Mutational refinement of a nanobody against a PadR family transcription regulator

The target is a PadR family transcription regulator, or possibly one domain of it, with the sequence: MDDLTGFQRDLLVVAAGLDTPNGLDIKSDLETYYTGNINHGRLYPNLDTLVDKGLLEKTKADERTNHYLLTDRGKRELQSRREWEDQYVPTPADDSDGHPTARN

The starting nanobody, numbered sequentially along its chain, is: QVQLVESGGGLVQAGDSLRLSCAASGRTFIGGLMAWFRQAPGKEREFVAAIQMLFGDTYYADSVRGRFTISKDNAKNTVNLRMNSLKSEDTAIYYCAAARSSRRLRPSDPSAYNYWGQGTQVTVSS

Structure prediction before any mutation:
Amino acid sequence: MDDLTGFQRDLLVVAAGLDTPNGLDIKSDLETYYTGNINHGRLYPNLDTLVDKGLLEKTKADERTNHYLLTDRGKRELQSRREWEDQYVPTPADDSDGHPTARN
Amino acid sequence: QVQLVESGGGLVQAGDSLRLSCAASGRTFIGGLMAWFRQAPGKEREFVAAIQMLFGDTYYADSVRGRFTISKDNAKNTVNLRMNSLKSEDTAIYYCAAARSSRRLRPSDPSAYNYWGQGTQVTVSS
């Protein structure tokens, strides 16, 4: 995670939260958070970097599109990042009794 | 070909503990939710607990909070429900459910879930 740009981290998060996304699915969803559009020339090289680093797996959906799926390493990196962040910015409890969210 | 299989149901006495398990096959639910719902005779299906499969965030119905604990084992692609201090009101068929994505979903809404198990009976006698 420390060797990723902020944009690459955001791409990884969005890909992890979507059901079997292609590149356009990731782009469209991240644009709901960003103030500007993400062009293809920025999008695909950064998705490929995440694949090269073993955080995403690229599989063919059809001749012109690929799915980007979180790998086991990508999973562990996101979990570790969130555990580290929680030491400084704790996740609010979702429980009405005030109990913190438990992690497995 | 996704399949959810519940186990661990049975007949117990009030105050006892019981552990349910749900094994998922056919795919992982890495960015999704897995949950337990229950349905007592003559009542509507109600939410019990859910867990986000990547981060482990948990959600509980108020009726079970503090008594039940949901947990996951991603290596086995399973979700467990440890039920402590069981009451006769907990008698129901318990269903495992799974959603492929957790984005913009309410964990307590049954329409959020794409897959359902066959259910396992839990009966609590006084």

All structures and binding effects described here are computed predictions, and none of the binders has been made or assayed.

The first candidate carries I30D in CDR1, where the binder's Ile30 rests against the target's Lys75. Predicted affinity rises, and the candidate becomes the incumbent, the best design so far and the basis for further mutations. Asp30 keeps the packing and adds a salt bridge to Lys75, a likely source of the gain. The pose also shifts, pairing the binder's framework Arg65 with the target's Asp94.

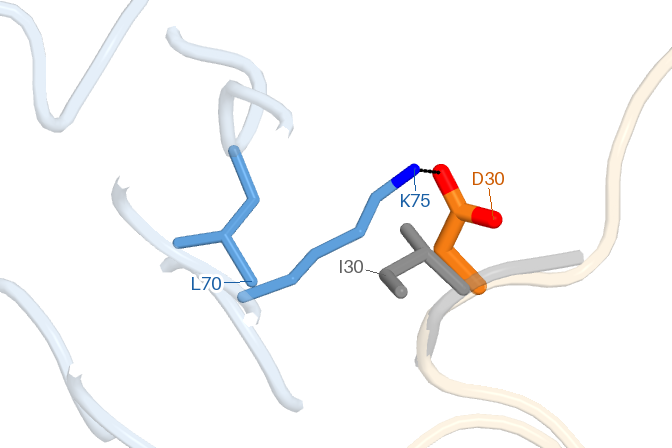
I30D is shown with the old side chain in gray, the new one in orange, and the target's Leu70 and Lys75 in blue. Each close-up shows one of several predicted models, with close polar atoms joined by dashes; the description keeps to bonds found in a majority of the models.

Next come L54T in CDR2 and R100S in CDR3. The binder's Leu54 packs against the target's helical Lys75 and Gln79, with a backbone hydrogen bond to the latter, while its Arg100 forms a salt bridge with the target's Asp19. Predicted affinity falls sharply, and the incumbent stays. No reliable pose emerges. Losing either the hydrophobic bulk or the positive charge could be responsible.

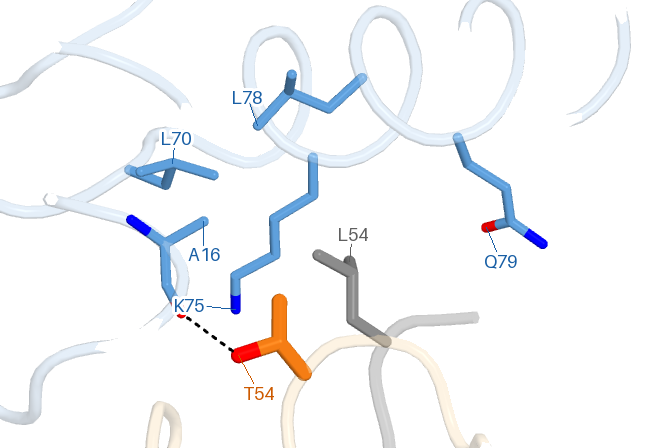
L54T is shown with the target's Ala16, Leu70, Lys75, Leu78 and Gln79.

A99T and A112S alter CDR3 alanines that make no lasting contact with the target. Predicted affinity rises, and both mutations pass into the incumbent. Neither new side chain engages the target, but in the shifted pose the binder's Ser102 forms a main-chain hydrogen bond with the target's Gly17, and its Tyr59 leaves the target's Gly98. The benefit may be indirect, through the shape of the loop.

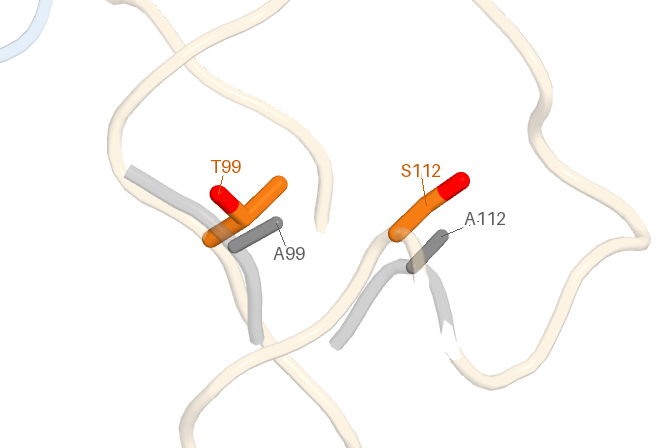
A99T and A112S are shown, with no target residue near enough to draw.

In CDR2, G56S replaces a glycine without steady target contact, and D57Y replaces the salt-bridge partner of the target's Arg82. The result is a large fall in predicted affinity. The binder's Ser56 remains unengaged, while its Tyr57 hydrogen-bonds to Arg82 and packs against the target's Thr91 and Arg103. These contacts may be poor substitutes for the charge pair, although losing glycine's flexibility could also matter.

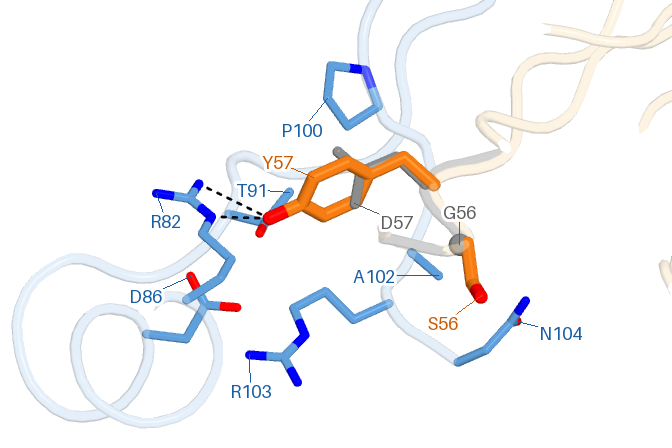
D57Y and G56S are shown among target residues including Arg82, Thr91 and Arg103.

The following candidate combines L54Y, at the leucine lying on the target's Lys75 and Gln79, with G56D, at the unengaged glycine. Predicted affinity falls steeply. The complex cannot be modelled with confidence; the aromatic ring may fit the helix badly, or the aspartate may strain the binder's loop.

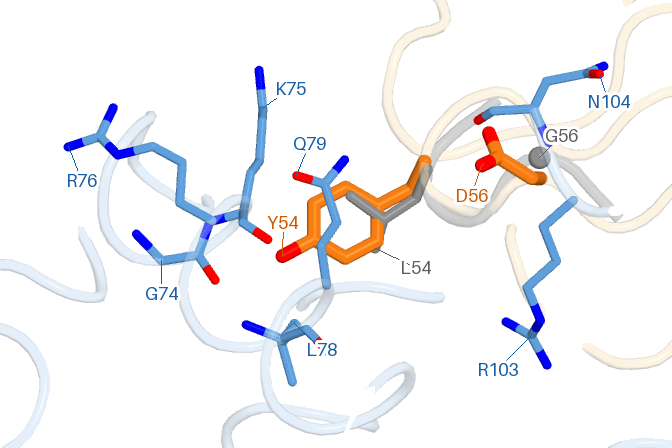
L54Y and G56D are laid onto the earlier design's pose, near the target's Lys75, Leu78 and Gln79.

G31L and L33A both lie in CDR1, where Gly31 only grazes the target's Ala16 and Leu33 has no persistent partner. With this pair predicted affinity rises, giving a new incumbent. The binder's Leu31 nestles against the target's Ala16, Leu70 and Lys75, while Ala33 stays unengaged. As the pose adjusts, the binder's Leu54 reaches the target's Leu78 and its Ser102 loses the bond to Gly17. Filling a largely nonpolar patch is a plausible explanation, though L33A may contribute.

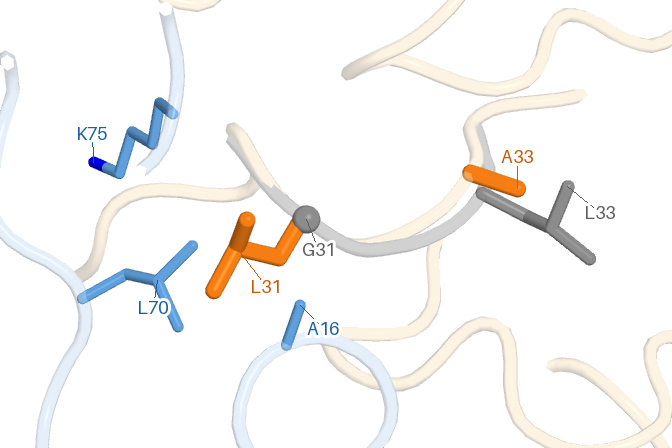
G31L and L33A are shown with the target's Ala16, Leu70 and Lys75.

R27H changes a CDR1 arginine paired with the target's Asp19, and L54W changes the leucine now resting on the target's Lys75, Leu78 and Gln79. Predicted affinity falls a long way. No dependable pose is found. Histidine is mostly uncharged and tryptophan is much larger than leucine, so either could disrupt the fit.

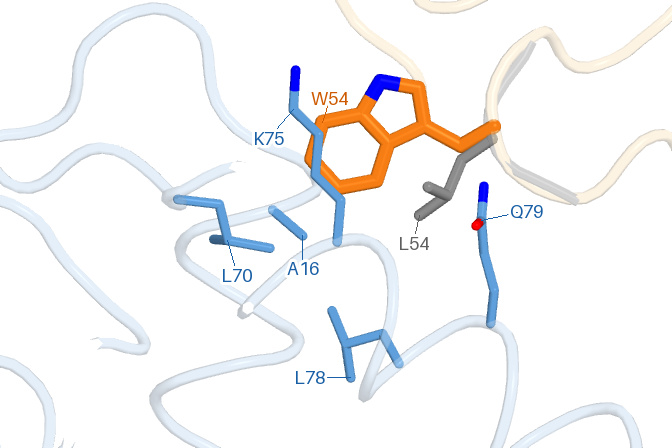
L54W is shown with the target's Ala16, Leu70, Lys75, Leu78 and Gln79.

Another candidate joins L31N, at the leucine covering the target's Ala16, Leu70 and Lys75, to S102D, at a CDR3 serine that brushes the target's Gly17. Predicted affinity falls. The binder's Asn31 and Asp102 hydrogen-bond to the backbones of Ala16 and Gly17, respectively, but the packing at position 31 disappears, as does that of the binder's Leu54 on the target's Leu78. The new bonds apparently do not repay the lost nonpolar contact.

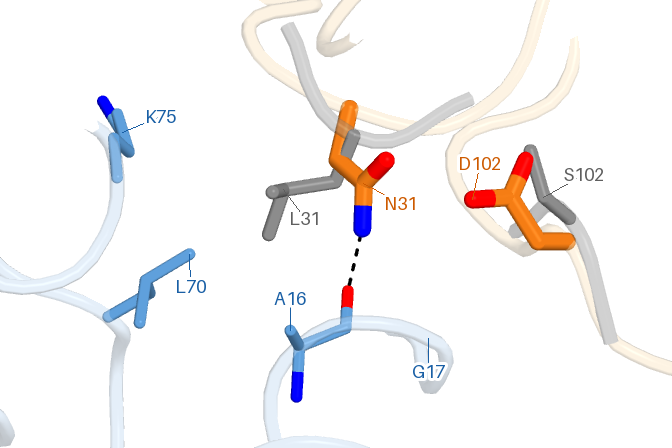
L31N and S102D are shown with the target's Ala16, Gly17, Leu70 and Lys75.

Y59G removes a CDR2 ring that lies on Thr101 and Ala102 in the target's C-terminal loop, and P107T alters a CDR3 proline with no steady contact. This candidate sees predicted affinity fall. The binder's Gly59 merely skims the target's Asp94 and Pro100, while its Thr107 packs on Pro100 and its Ser102 regains the bond to the target's Gly17 in a shifted pose. The missing ring probably outweighs these additions.

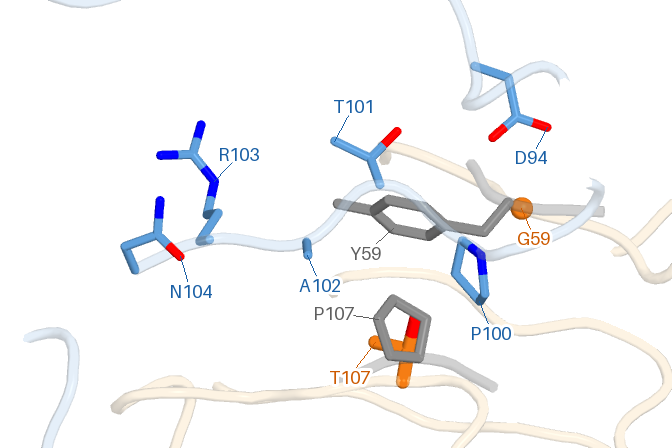
Y59G and P107T are shown among target residues including Asp94, Pro100, Thr101 and Ala102.

L31G reverts the leucine on the target's Ala16, Leu70 and Lys75, and P110E changes another unengaged CDR3 proline. A fall in predicted affinity follows. The binder's Gly31 scarcely reaches Ala16, and its Glu110 finds no partner. The pose moves, restoring the bond from the binder's Ser102 to the target's Gly17 but parting Leu54 from the target's Leu78. The emptied patch is the likeliest cost.

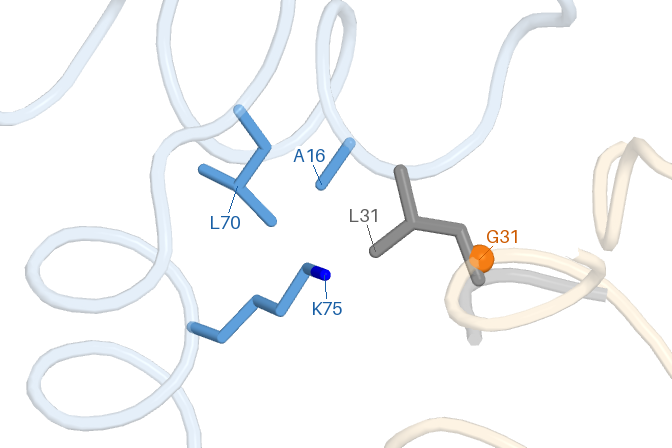
L31G is shown with the target's Ala16, Leu70 and Lys75.

Within CDR3, R100D replaces the arginine that pairs with the target's Asp19 and hydrogen-bonds to its Thr20, while S102W enlarges the serine beside its Gly17. Predicted affinity falls markedly. The binder's Asp100 now sits close to the like-charged Asp19, and its Trp102 gains little contact. The shifted pose brings some new CDR3 packing, but the binder's Arg27 loses its salt bridge to Asp19 and its Ser101 its bond to Gly17. Charge repulsion is a likely cause.

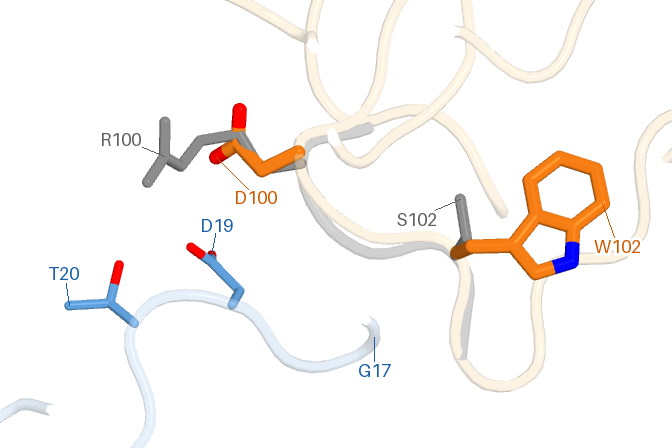
R100D and S102W are shown with the target's Gly17, Asp19 and Thr20.

L31F and L54E together replace the binder's leucine on the target's Ala16, Leu70 and Lys75 and its leucine on Lys75, Leu78 and Gln79. The fall in predicted affinity is severe. The model settles on no trustworthy pose. Phenylalanine may crowd its site, or glutamate may suit the nonpolar contact poorly despite the nearby lysine.

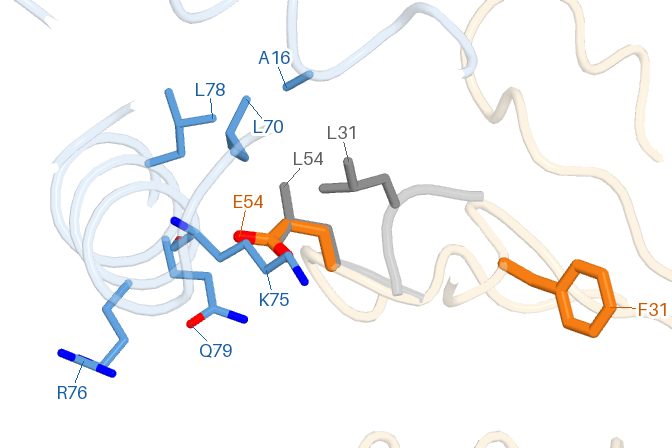
L54E and L31F are laid onto the earlier design's pose, near the target's Ala16, Leu70, Lys75, Leu78 and Gln79.

D57T changes the aspartate that pairs with the target's Arg82 and leans on the target's Arg103, and R106I changes an unengaged CDR3 arginine. Here predicted affinity falls. The binder's Thr57 hardly reaches either target arginine, and its Ile106 has no partner. In the shifted pose, the binder's Tyr59 and Asp62 pick up the target's Gly98 and Ser96, respectively, which seems not to make up for the salt bridge.

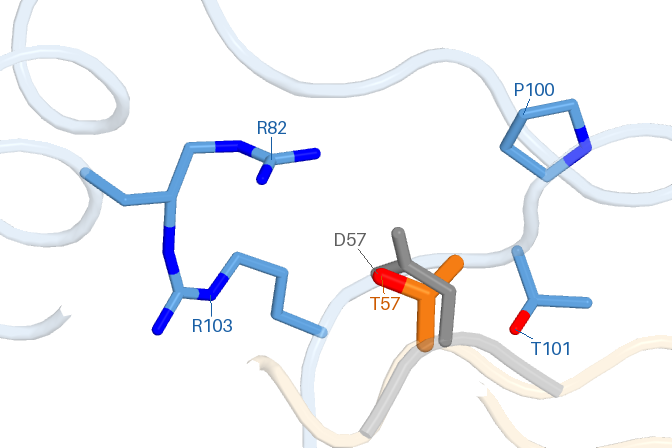
D57T is shown with the target's Arg82, Pro100, Thr101 and Arg103.

D57G, at the same partner of Arg82, comes with R103V in CDR3. The binder's Arg103 makes a salt bridge to the target's Asp29, packs on its Leu18 and shares a main-chain hydrogen bond with its Gly17. Predicted affinity falls heavily. Gly57 retains almost no contact, and Val103 only packs on Gly17 and Leu18. Although the binder's Arg104 takes over Asp29, its Arg27, Leu31 and Leu54 all lose contacts, suggesting that removing both charges unsettles the wider interface.

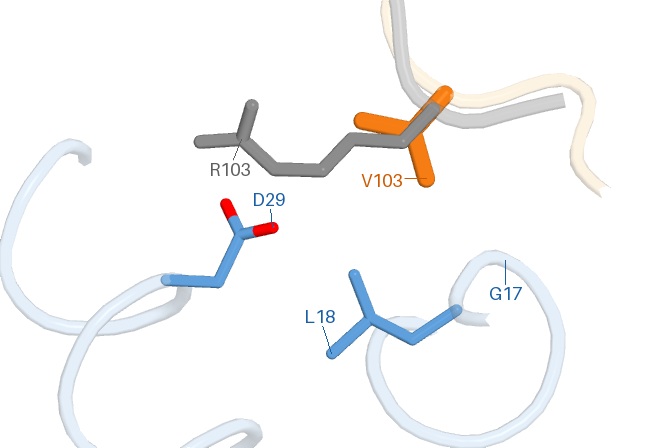
R103V is shown with the target's Gly17, Leu18 and Asp29.

L31G again strips the side chain from the target's Ala16, Leu70 and Lys75, this time alongside L105S at a CDR3 leucine without steady contact. Predicted affinity falls. Gly31 just brushes Ala16, and Ser105 stays free. The binder shifts, its Ser101 meeting the target's Leu18 while its Arg27 and Leu54 let go of the target's Asp19 and Leu78. A similar result with a different companion mutation strengthens the case for Leu31.

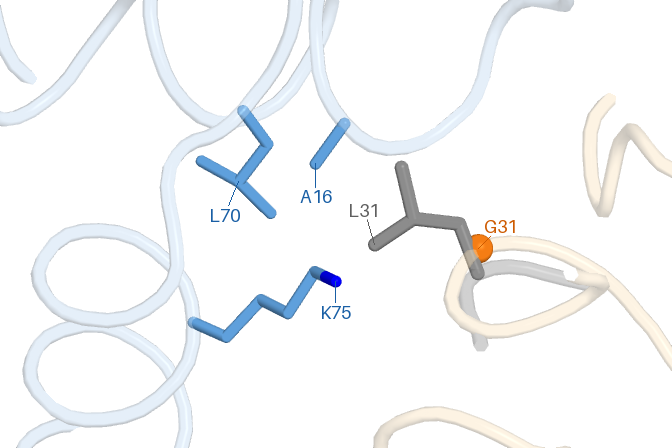
L31G is shown beside the target's Ala16, Leu70 and Lys75.

L105R is tried alone, at that same unengaged CDR3 leucine. Predicted affinity falls. The binder's Arg105 makes no steady contact either, so the contacts do not explain the result. Leu105 may support the loop from within, in which case L105S could share the blame for the preceding fall.

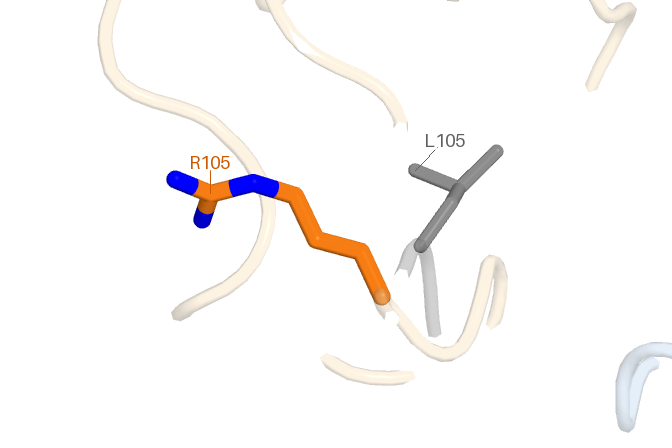
L105R is shown, with no target residue near enough to draw.

R27E reverses the charge of the CDR1 arginine paired with the target's Asp19, and Y59A trims the tyrosine on the target's Thr101 and Ala102. Together they bring a fall in predicted affinity. The binder's Glu27 disengages, its Ala59 only grazes the target's Asp94, and its Arg100 loses the bond to the target's Thr20 as the pose moves. Both the lost charge pair and the lost ring plausibly count.

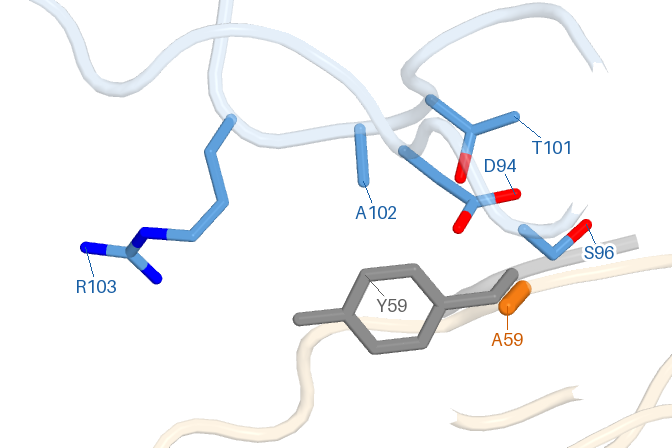
Y59A is shown among target residues including Asp94, Thr101 and Ala102.

In CDR1, T28S alters a threonine with no lasting contact, and D30I reverts the aspartate paired with the target's Lys75. Predicted affinity falls substantially. Ser28 stays unengaged, and in the shifted pose Ile30 packs on Lys75 without a salt bridge. Since I30D was favorable on its own, the lost charge is probably the main cause.

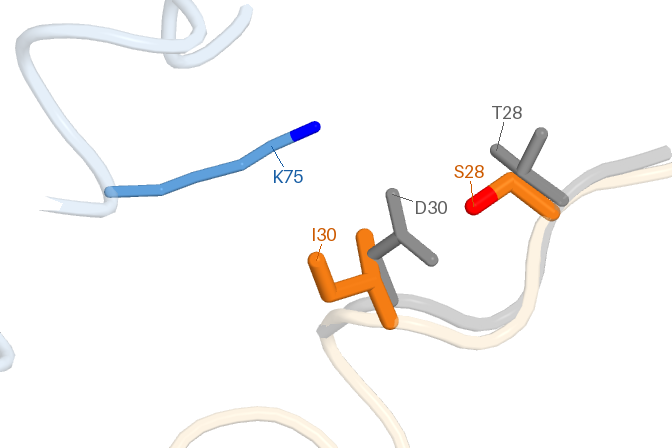
D30I and T28S are shown with the target's Lys75.

D57E lengthens the aspartate that meets the target's Arg82 and Arg103, and R106Y replaces the unengaged CDR3 arginine. Predicted affinity falls sharply. The binder's Glu57 keeps the salt bridge to Arg82 but not the packing on the target's Arg103, while its Tyr106 reaches the target's Pro100 and the pose shifts. These contacts hardly explain so large a fall; side-chain length may matter at position 57, or R106Y may be harmful itself.

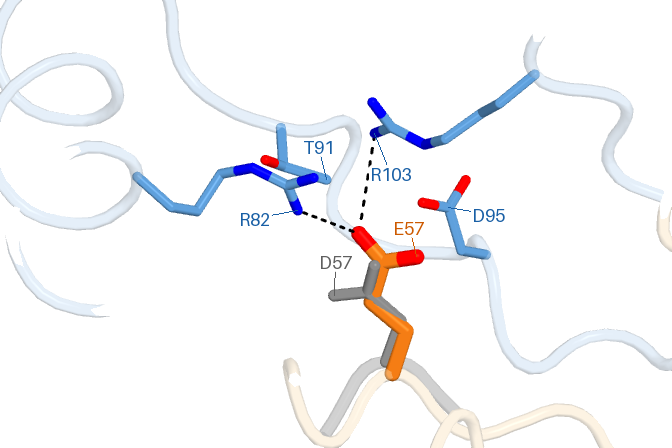
D57E is shown with the target's Arg82, Thr91, Asp95 and Arg103.

The best design overall is the incumbent carrying I30D, G31L, L33A, A99T and A112S. Its predicted affinity is far above that of the starting nanobody, and its interface is modelled with confidence. Its sequence is: QVQLVESGGGLVQAGDSLRLSCAASGRTFDLGAMAWFRQAPGKEREFVAAIQMLFGDTYYADSVRGRFTISKDNAKNTVNLRMNSLKSEDTAIYYCAATRSSRRLRPSDPSSYNYWGQGTQVTVSS

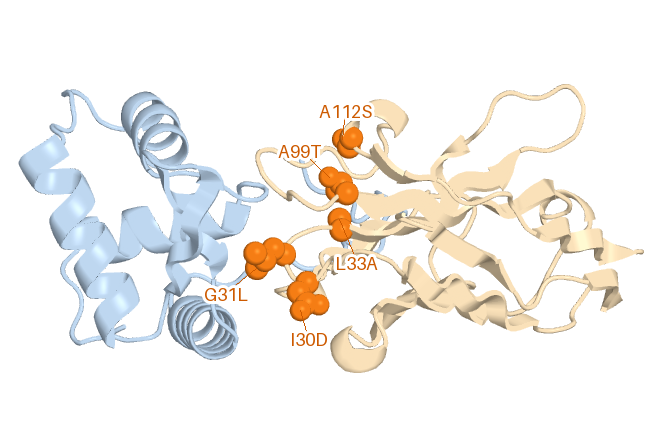
The final complex is shown with the target in pale blue, the binder in pale orange, and side chains that differ from the start as orange spheres.

The predictions favor a binder that combines matched charges with medium-sized nonpolar side chains. On the binder, aspartate at position 30 suits the target's Lys75, and aspartate at 57 suits its Arg82. Arginines at 27 and 100 meet the target's Asp19, and arginine at 103 meets its Asp29. Leucines at 31 and 54 cover the surface formed by the target's Ala16, Leu70, Lys75, Leu78 and Gln79. The binder's Tyr59 supplies a ring for the target's C-terminal loop, and its Phe55, never varied, lies along the target's Leu78, Gln79 and Arg82.

The predictions disfavor acidic residues facing the target's Asp19, loss of the salt bridges, and small residues at binder positions 31 and 59. Every candidate that replaces Leu54 loses a credible pose, none that replaces Asp57 improves, even with glutamate, and Leu105 appears worth keeping despite its lack of target contact. Because most mutations come in pairs, these preferences are inferences, firmest for Asp30 and Leu105 and supported by repetition for Leu31, Leu54 and Asp57.